# Designing a nanobody against a DUF4252 domain-containing protein

The target is a DUF4252 domain-containing protein from Flavobacterium.

Target sequence: MKKPITLFLVLASFIFGFAQNLKALQTDAQIMYDNAITLDLDKILDQTYPKVFEIASREQMKDVLNEAFNNEAMTIRLVKIDPKFTFGEIKKIGNQTFCVFEHENKMTMAFKEDMGESAEMMLEMIKESMGASEATYDDKTFTFTIQKRAKVLAVSDELTNNTWKFVNIEKDGSLIQMLFDETIIKQLGLN

Starting nanobody, numbered sequentially rather than by an antibody scheme: EVQLVESGGGQVETGGSLRLSCQASGSILGLSRMAWFRQRPGKEREFVATIDPFIFLKTYGSSVKGRFTISRDNAKSTVYLQMNSLKPEDTAVYYCYAKSANSESWGQGTQVTVSS

A model of the two together, with the target as the first chain:
Amino acid sequence: MKKPITLFLVLASFIFGFAQNLKALQTDAQIMYDNAITLDLDKILDQTYPKVFEIASREQMKDVLNEAFNNEAMTIRLVKIDPKFTFGEIKKIGNQTFCVFEHENKMTMAFKEDMGESAEMMLEMIKESMGASEATYDDKTFTFTIQKRAKVLAVSDELTNNTWKFVNIEKDGSLIQMLFDETIIKQLGLN
Amino acid sequence: EVQLVESGGGQVETGGSLRLSCQASGSILGLSRMAWFRQRPGKEREFVATIDPFIFLKTYGSSVKGRFTISRDNAKSTVYLQMNSLKPEDTAVYYCYAKSANSESWGQGTQVTVSS
Repeated sequence: MKKPITLFLVLASFIFGFAQNLKALQTDAQIMYDNAITLDLDKILDQTYPKVFEIASREQMKDVLNEAFNNEAMTIRLVKIDPKFTFGEIKKIGNQTFCVFEHENKMTMAFKEDMGESAEMMLEMIKESMGASEATYDDKTFTFTIQKRAKVLAVSDELTNNTWKFVNIEKDGSLIQMLFDETIIKQLGLN
Repeated sequence: EVQLVESGGGQVETGGSLRLSCQASGSILGLSRMAWFRQRPGKEREFVATIDPFIFLKTYGSSVKGRFTISRDNAKSTVYLQMNSLKPEDTAVYYCYAKSANSESWGQGTQVTVSS
């Protein structure tokens, strides 16, 4: 009786701890998504894994984000939808905790002038370059609507004060390769 | 201000390939736009290709689409232009361009000559 009770308490502690880590991640991923939808650049940068700022300063990154969403030719906005999060395994590697997850991402690219006959060519370029599953053009608003599934790495470590911070996983993996060593990348299945 | 250095130009026969490189003096993650332009003999400078740093949208001039590919390597702070199926009409000085919030930068250019 005591041995079975002791084993059950240990298993319950592991299950409970895993459930609390996942719950915190789900909450923080939703906050990350909501901050992106509102285009709150400071909050987007606050939730970014801090090692990114060793590559390009926070100020530089804020300028890049602002220009990406608002430039002479077009305006990009994220559209609020059900993100349909799918979380991979939460992995502890050394002193760091990781999770790869995916979510739906929908955006509009509004141009100042009608693309006209060029719209079909632009749709093909958007689908190919961005890996979009869906892309459409509205010739009344000069707006492309684009939907794709985004992939994100969540990291929790001493640098993050044991809170979840995020970095997008790009198709070529170049940012991830700059931030983490090859052993970690292989264990996450990101090579 | 970002400094840009192009390399990889030279002479090649029609149908050949060349790969241009543009090395930036700092991280290209801090740049809002990088692009390639060219100036053909007796012509104005014209757009060739660009790559958006955030959404990775690649856009090409109509005369090079399907033959040229723009790419980037953030770790090397480099943008590439892979030029395939080269034609005499592609003979030009090729310029790298970068924009940040505070400045625009042009490279000095690299000559590409495509012979018959």

Every structure and binding outcome here is a computed prediction, not a laboratory measurement.

## 1. S32A

We begin with S32A in the nanobody's CDR1, and the modelled interaction gets weaker. Ser32 rests against Glu67 on a target helix, whereas with alanine the complex cannot be placed reliably. Alanine lacks serine's hydroxyl, which plausibly suits an acidic neighbour. We keep the starting design.

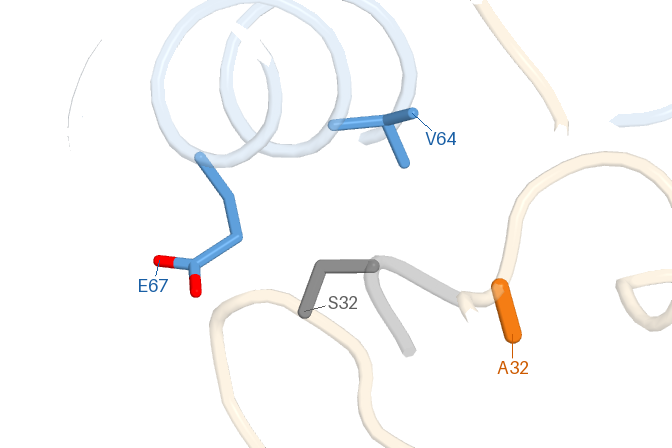
S32A near target Val64 and Glu67, with the old side chain in gray, the new one in orange and target residues in blue. These views use one predicted model apiece and draw its polar contacts as dashes; some don't hold up in repeat predictions, and the text doesn't count them.

## 2. F56G

With F56G, in CDR2, the modelled interaction gets stronger. The phenylalanine ring lay against the target's Glu170, while glycine only grazes its Ser129 and Met130. The gains appear next door: nanobody Ile55 now meets target Ile76, and nanobody Leu57 meets target Met125.

Removing a bulky ring and freeing the backbone may let these neighbours settle onto hydrophobic surface. This becomes the best design so far.

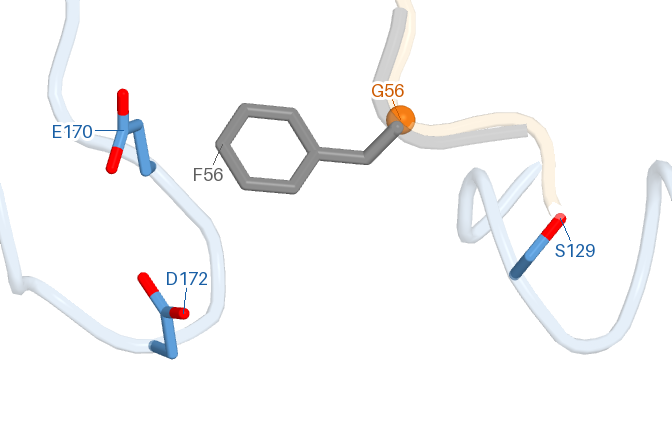
F56G with target Ser129, Glu170 and Asp172.

## 3. S32A with Gly56

Now S32A is made on the design carrying Gly56, and the modelled interaction gets much weaker. Once more, serine sits against target Glu67 and the alanine variant has no dependable placement. The CDR2 change evidently does not make this serine dispensable, so it stays.

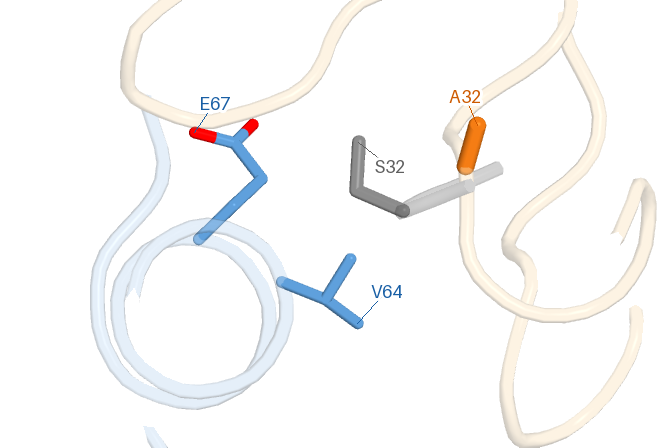
S32A with target Val64 and Glu67.

## 4. L29S

The CDR1 change L29S weakens the modelled interaction sharply. Leu29 nestles against the target's own Ile55 and Met61, both hydrophobic helix residues. With serine, how the proteins meet becomes uncertain. A short, polar side chain probably cannot cover that greasy patch, and we retain leucine.

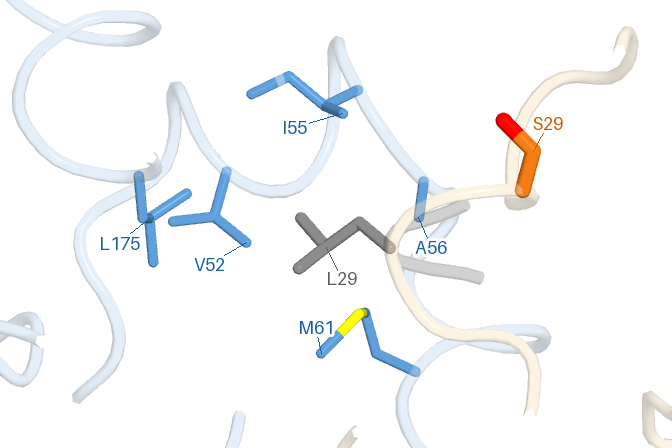
L29S laid onto the earlier design's pose, with target Val52, Ile55, Ala56, Met61 and Leu175.

## 5. S32F

Back in CDR1, we try S32F, and the modelled interaction is much weaker. Serine's contact with target Glu67 gives way to an unreliable model of the complex. Since both smaller alanine and larger phenylalanine do poorly, the site may need a compact polar group. Ser32 remains.

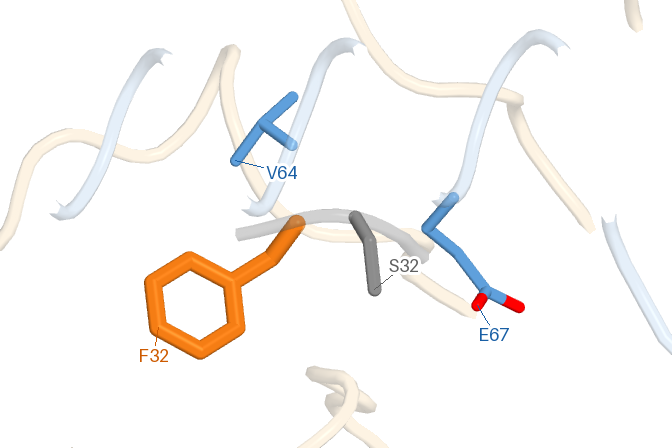
S32F laid onto the earlier design's pose, with target Val64 and Glu67.

## 6. P53F

P53F, in CDR2, makes the modelled interaction far weaker. Pro53 only brushes target Val64, yet the phenylalanine variant finds no convincing position on the target. So light a contact hardly explains the loss. Proline may hold the loop in shape, or the ring may not fit. We keep proline.

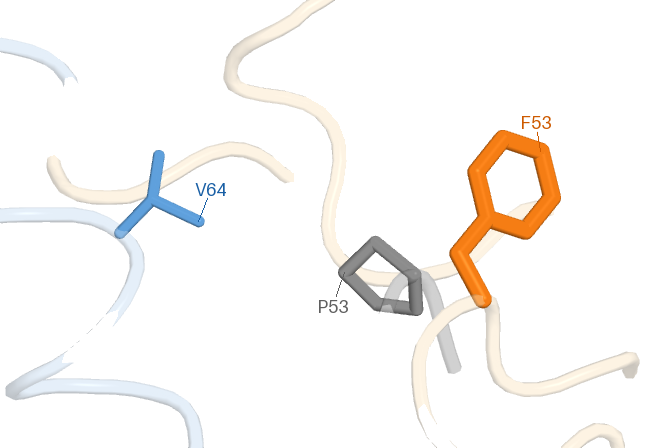
P53F beside target Val64.

## 7. L31I, R33H, P53L and F54V

This variant combines L31I and R33H in CDR1 with P53L and F54V in CDR2. Together they weaken the modelled interaction greatly.

Beforehand, Leu31 and Pro53 skim target Val64, Arg33 skims target Glu67 and Asn71, and Phe54 presses against target Leu65 and Ala68. Afterwards, no arrangement can be trusted. Replacing proline again coincides with a loss, but we cannot assign blame among simultaneous changes. None is carried forward.

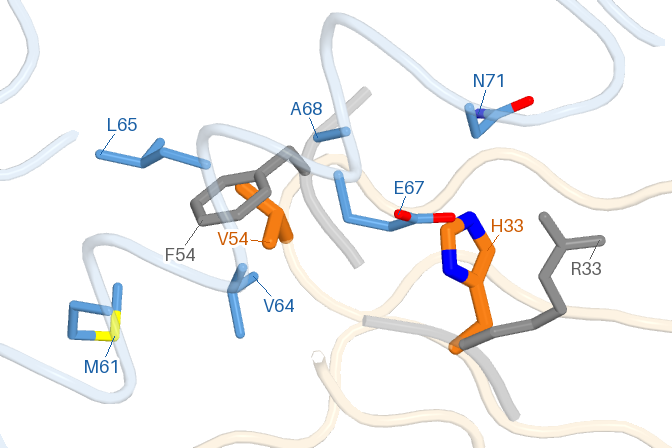
F54V and R33H laid onto the earlier design's pose, with target Met61, Val64, Leu65, Glu67, Ala68 and Asn71.

## 8. S27A, L29P, F54I and I55E

Next come S27A and L29P in CDR1, with F54I and I55E in CDR2. The modelled interaction gets much weaker.

In the best design so far, Ser27 touches target Ile55, Leu29 covers target Ile55 and Met61, and Phe54 lies on target Leu65 and Ala68. The nanobody's Ile55 sits among target Ile76, Met109 and Met130. The variant's placement is too uncertain to read contacts from. Losing leucine and putting a charge into an oily site are both plausible costs, though neither is isolated. We drop the set.

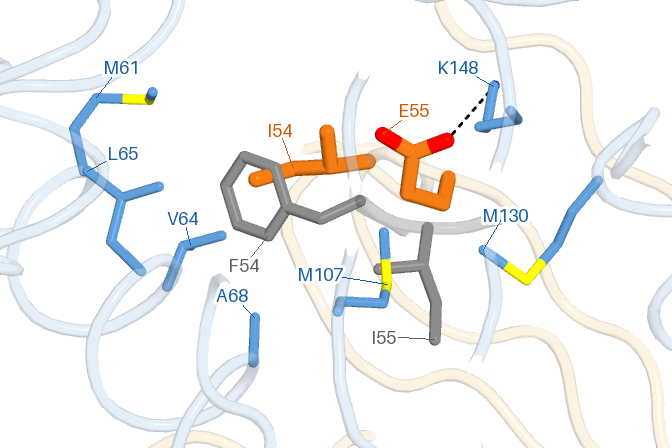
F54I and I55E with target Met61, Val64, Leu65, Ala68, Met107, Met130 and Lys148.

## 9. L29A

With L29A alone, the modelled interaction again becomes far weaker. Leucine's CDR1 contacts with target Ile55 and Met61 give way to an ill-defined complex. Alanine is nonpolar, so serine's polarity is unlikely to be the whole story here. The patch seems to need leucine's size and reach, and Leu29 stays.

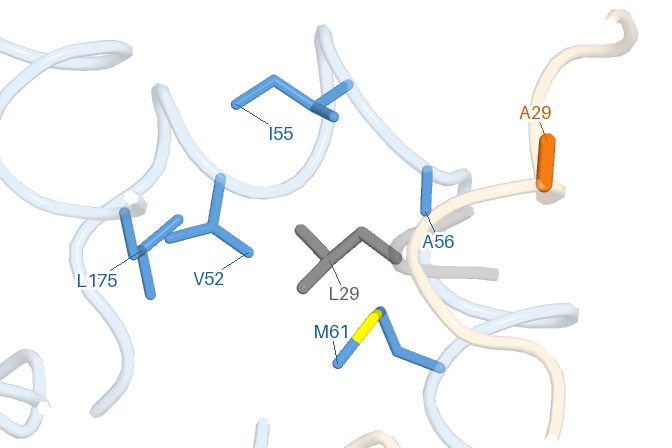
L29A laid onto the earlier design's pose, with target Val52, Ile55, Ala56, Met61 and Leu175.

## 10. G30V

One position along CDR1, G30V makes the modelled interaction much stronger. Glycine scarcely reaches target Ala56 and Val64, whereas valine leans against Gln60 on the target helix. Nanobody Ser32 also picks up target Ala68.

Some contacts go: nanobody Ser27 loosens from target Ile55, nanobody Ile55 from target Met130, and nanobody Leu57 from target Met125. Valine probably more than compensates by filling space beside the helix and restricting a flexible loop. With Val30 and Gly56, this is the best design so far.

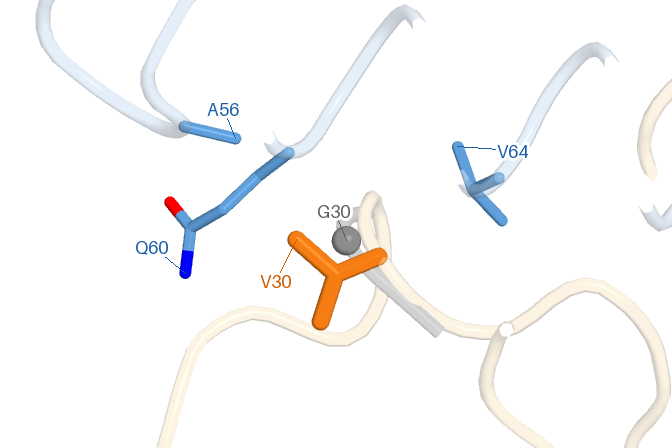
G30V with target Ala56, Gln60 and Val64.

## 11. S27T, L31R, S32A and I55L

Here S27T, L31R and S32A in CDR1 accompany I55L in CDR2, and the modelled interaction weakens steeply.

Before the changes, Ser27 and Leu31 lightly touch target Ile55 and Val64, respectively. Ser32 rests on target Glu67 and Ala68, and nanobody Ile55 on target Ile76 and Met107. The variant cannot be positioned with any assurance. S32A is a reasonable suspect given its results alone, but the others may contribute. We keep none of them.

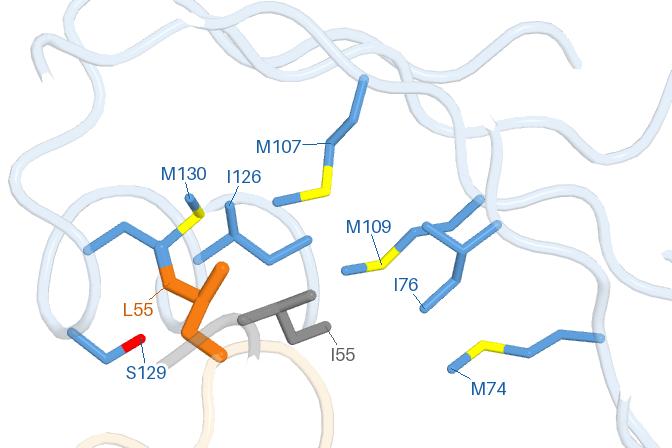
I55L with target Met74, Ile76, Met107, Met109, Ile126, Ser129 and Met130.

## 12. I28L, D52Y, F54V and S103T

We now combine I28L in CDR1, D52Y and F54V in CDR2, and S103T in CDR3. The modelled interaction gets stronger.

Asp52 hardly reached Met74 in a target loop, but tyrosine lies against it, and an aromatic ring is a natural partner for methionine. Val54 keeps phenylalanine's contacts with target Leu65 and Ala68 while giving up Met61 and Val64. Nanobody Ser32 loses target Ala68. Positions 28 and 103 make no lasting contact before or after.

Tyrosine is an appealing explanation, but no variant tests it alone. We do learn that Val54 can be accommodated in this setting. All four changes join the best design so far.

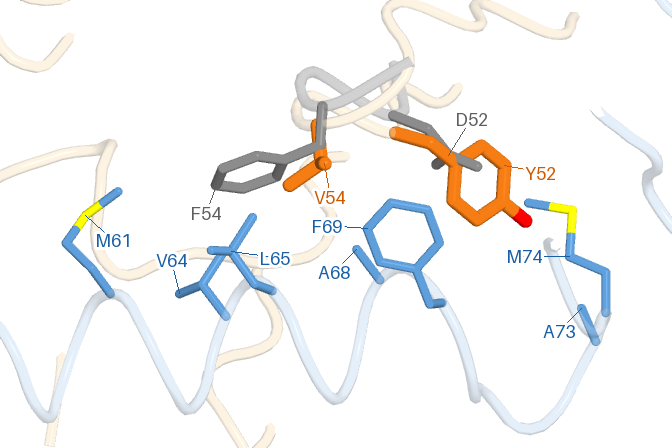
F54V and D52Y with target Met61, Val64, Leu65, Ala68, Phe69, Ala73 and Met74.

## 13. Y52L, K58R, T59L and S100N

Take Y52L, K58R and T59L around CDR2, plus S100N in CDR3. The result is a much weaker modelled interaction.

Leu52 only grazes target Met74, which tyrosine covered. Arg58 preserves lysine's packing and backbone hydrogen bond with target Ser129, but loses the salt bridge to target Asp172 despite carrying the same charge. Leu59 meets target Met122 and Met125 as threonine did, and position 100 still just brushes target Glu67.

CDR1's contacts shift too. Leu31 gains target Ala56 and Val64, and Arg33 forms a salt bridge with target Glu72. However, Leu29 loses target Ile55 and Leu175, and Val30 loses target Gln60. The losses apparently outweigh the gains, though no single change can be blamed. We discard the variant.

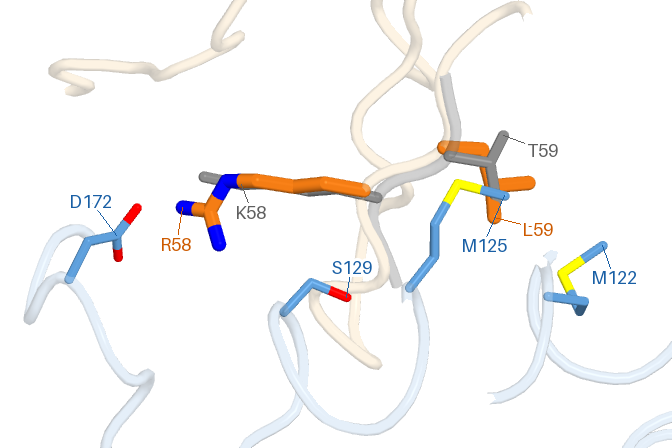
K58R and T59L with target Met122, Met125, Ser129 and Asp172.

## 14. I55T

Making I55T in the nanobody's CDR2 leaves the modelled interaction about the same. Isoleucine touches target Ile76, while threonine touches target Met109, also on a strand. One contact seems to substitute for the other, and a small polar group is tolerated. With no clear gain, isoleucine stays.

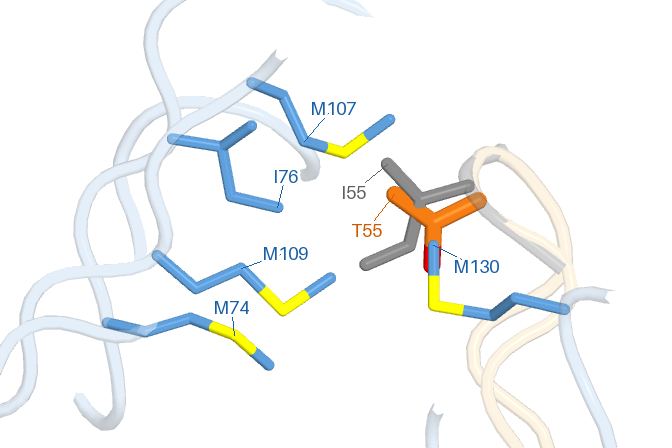
I55T with target Met74, Ile76, Met107, Met109 and Met130.

## 15. I55V

At the same nanobody position, I55V gives a far weaker modelled interaction. Valine keeps isoleucine's contact with target Ile76 and even adds target Met130. These contacts do not explain the result, and neither does size alone, since threonine is similarly small. We retain isoleucine.

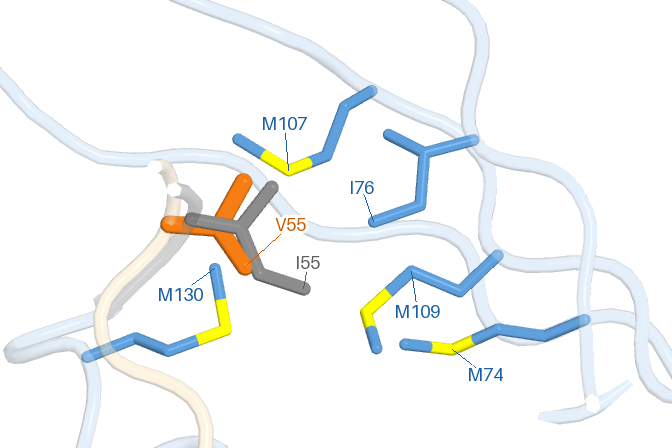
I55V with target Met74, Ile76, Met107, Met109 and Met130.

## What this target wants from a binder

The best design overall is variant 12, carrying I28L, G30V, D52Y, F54V, F56G and S103T. Its modelled interaction is much stronger than the starting design's, and its interface is predicted with confidence.

Final nanobody: EVQLVESGGGQVETGGSLRLSCQASGSLLVLSRMAWFRQRPGKEREFVATIYPVIGLKTYGSSVKGRFTISRDNAKSTVYLQMNSLKPEDTAVYYCYAKSANTESWGQGTQVTVSS

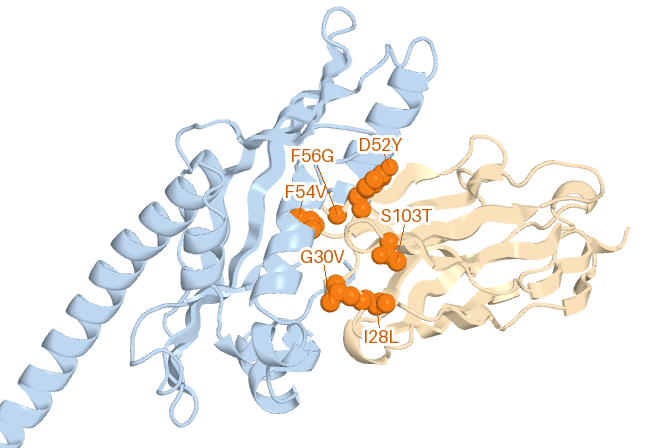
The whole final complex, with the target in pale blue, the nanobody in pale orange and side chains that differ from the start as orange spheres.

In CDR1, the predictions favor a substantial hydrophobic side chain at 29, where leucine ends up against target Ile55, Ala56 and Leu175. They favor valine over glycine at 30, beside target Gln60, and a small polar serine at 32, which hydrogen-bonds to target Glu67 in the final model.

Around CDR2, they favor proline at 53, glycine over phenylalanine at 56, and isoleucine or threonine at 55, facing the target's strands. Tyr52 on target Met74 and Val54 on target Leu65 and Ala68 are supported only as part of a group. So is keeping Lys58 for its salt bridge to target Asp172.

Other contacts go untested individually. Nanobody Leu57, Thr59, Tyr60, Ser62 and Lys65 cover the target's methionine-rich surface around Met121 to Met130, and nanobody Arg72 and Asn74 meet the target loop at Gly173. Nanobody Lys65 and Lys99 form salt bridges with target Glu128 and Glu67, respectively.

The predictions argue against shrinking the nanobody's Leu29, replacing Ser32 with alanine or phenylalanine, and putting phenylalanine at 53 or valine at 55. Overall, they favor closely fitted hydrophobic side chains, with polar partners for the target's acidic residues.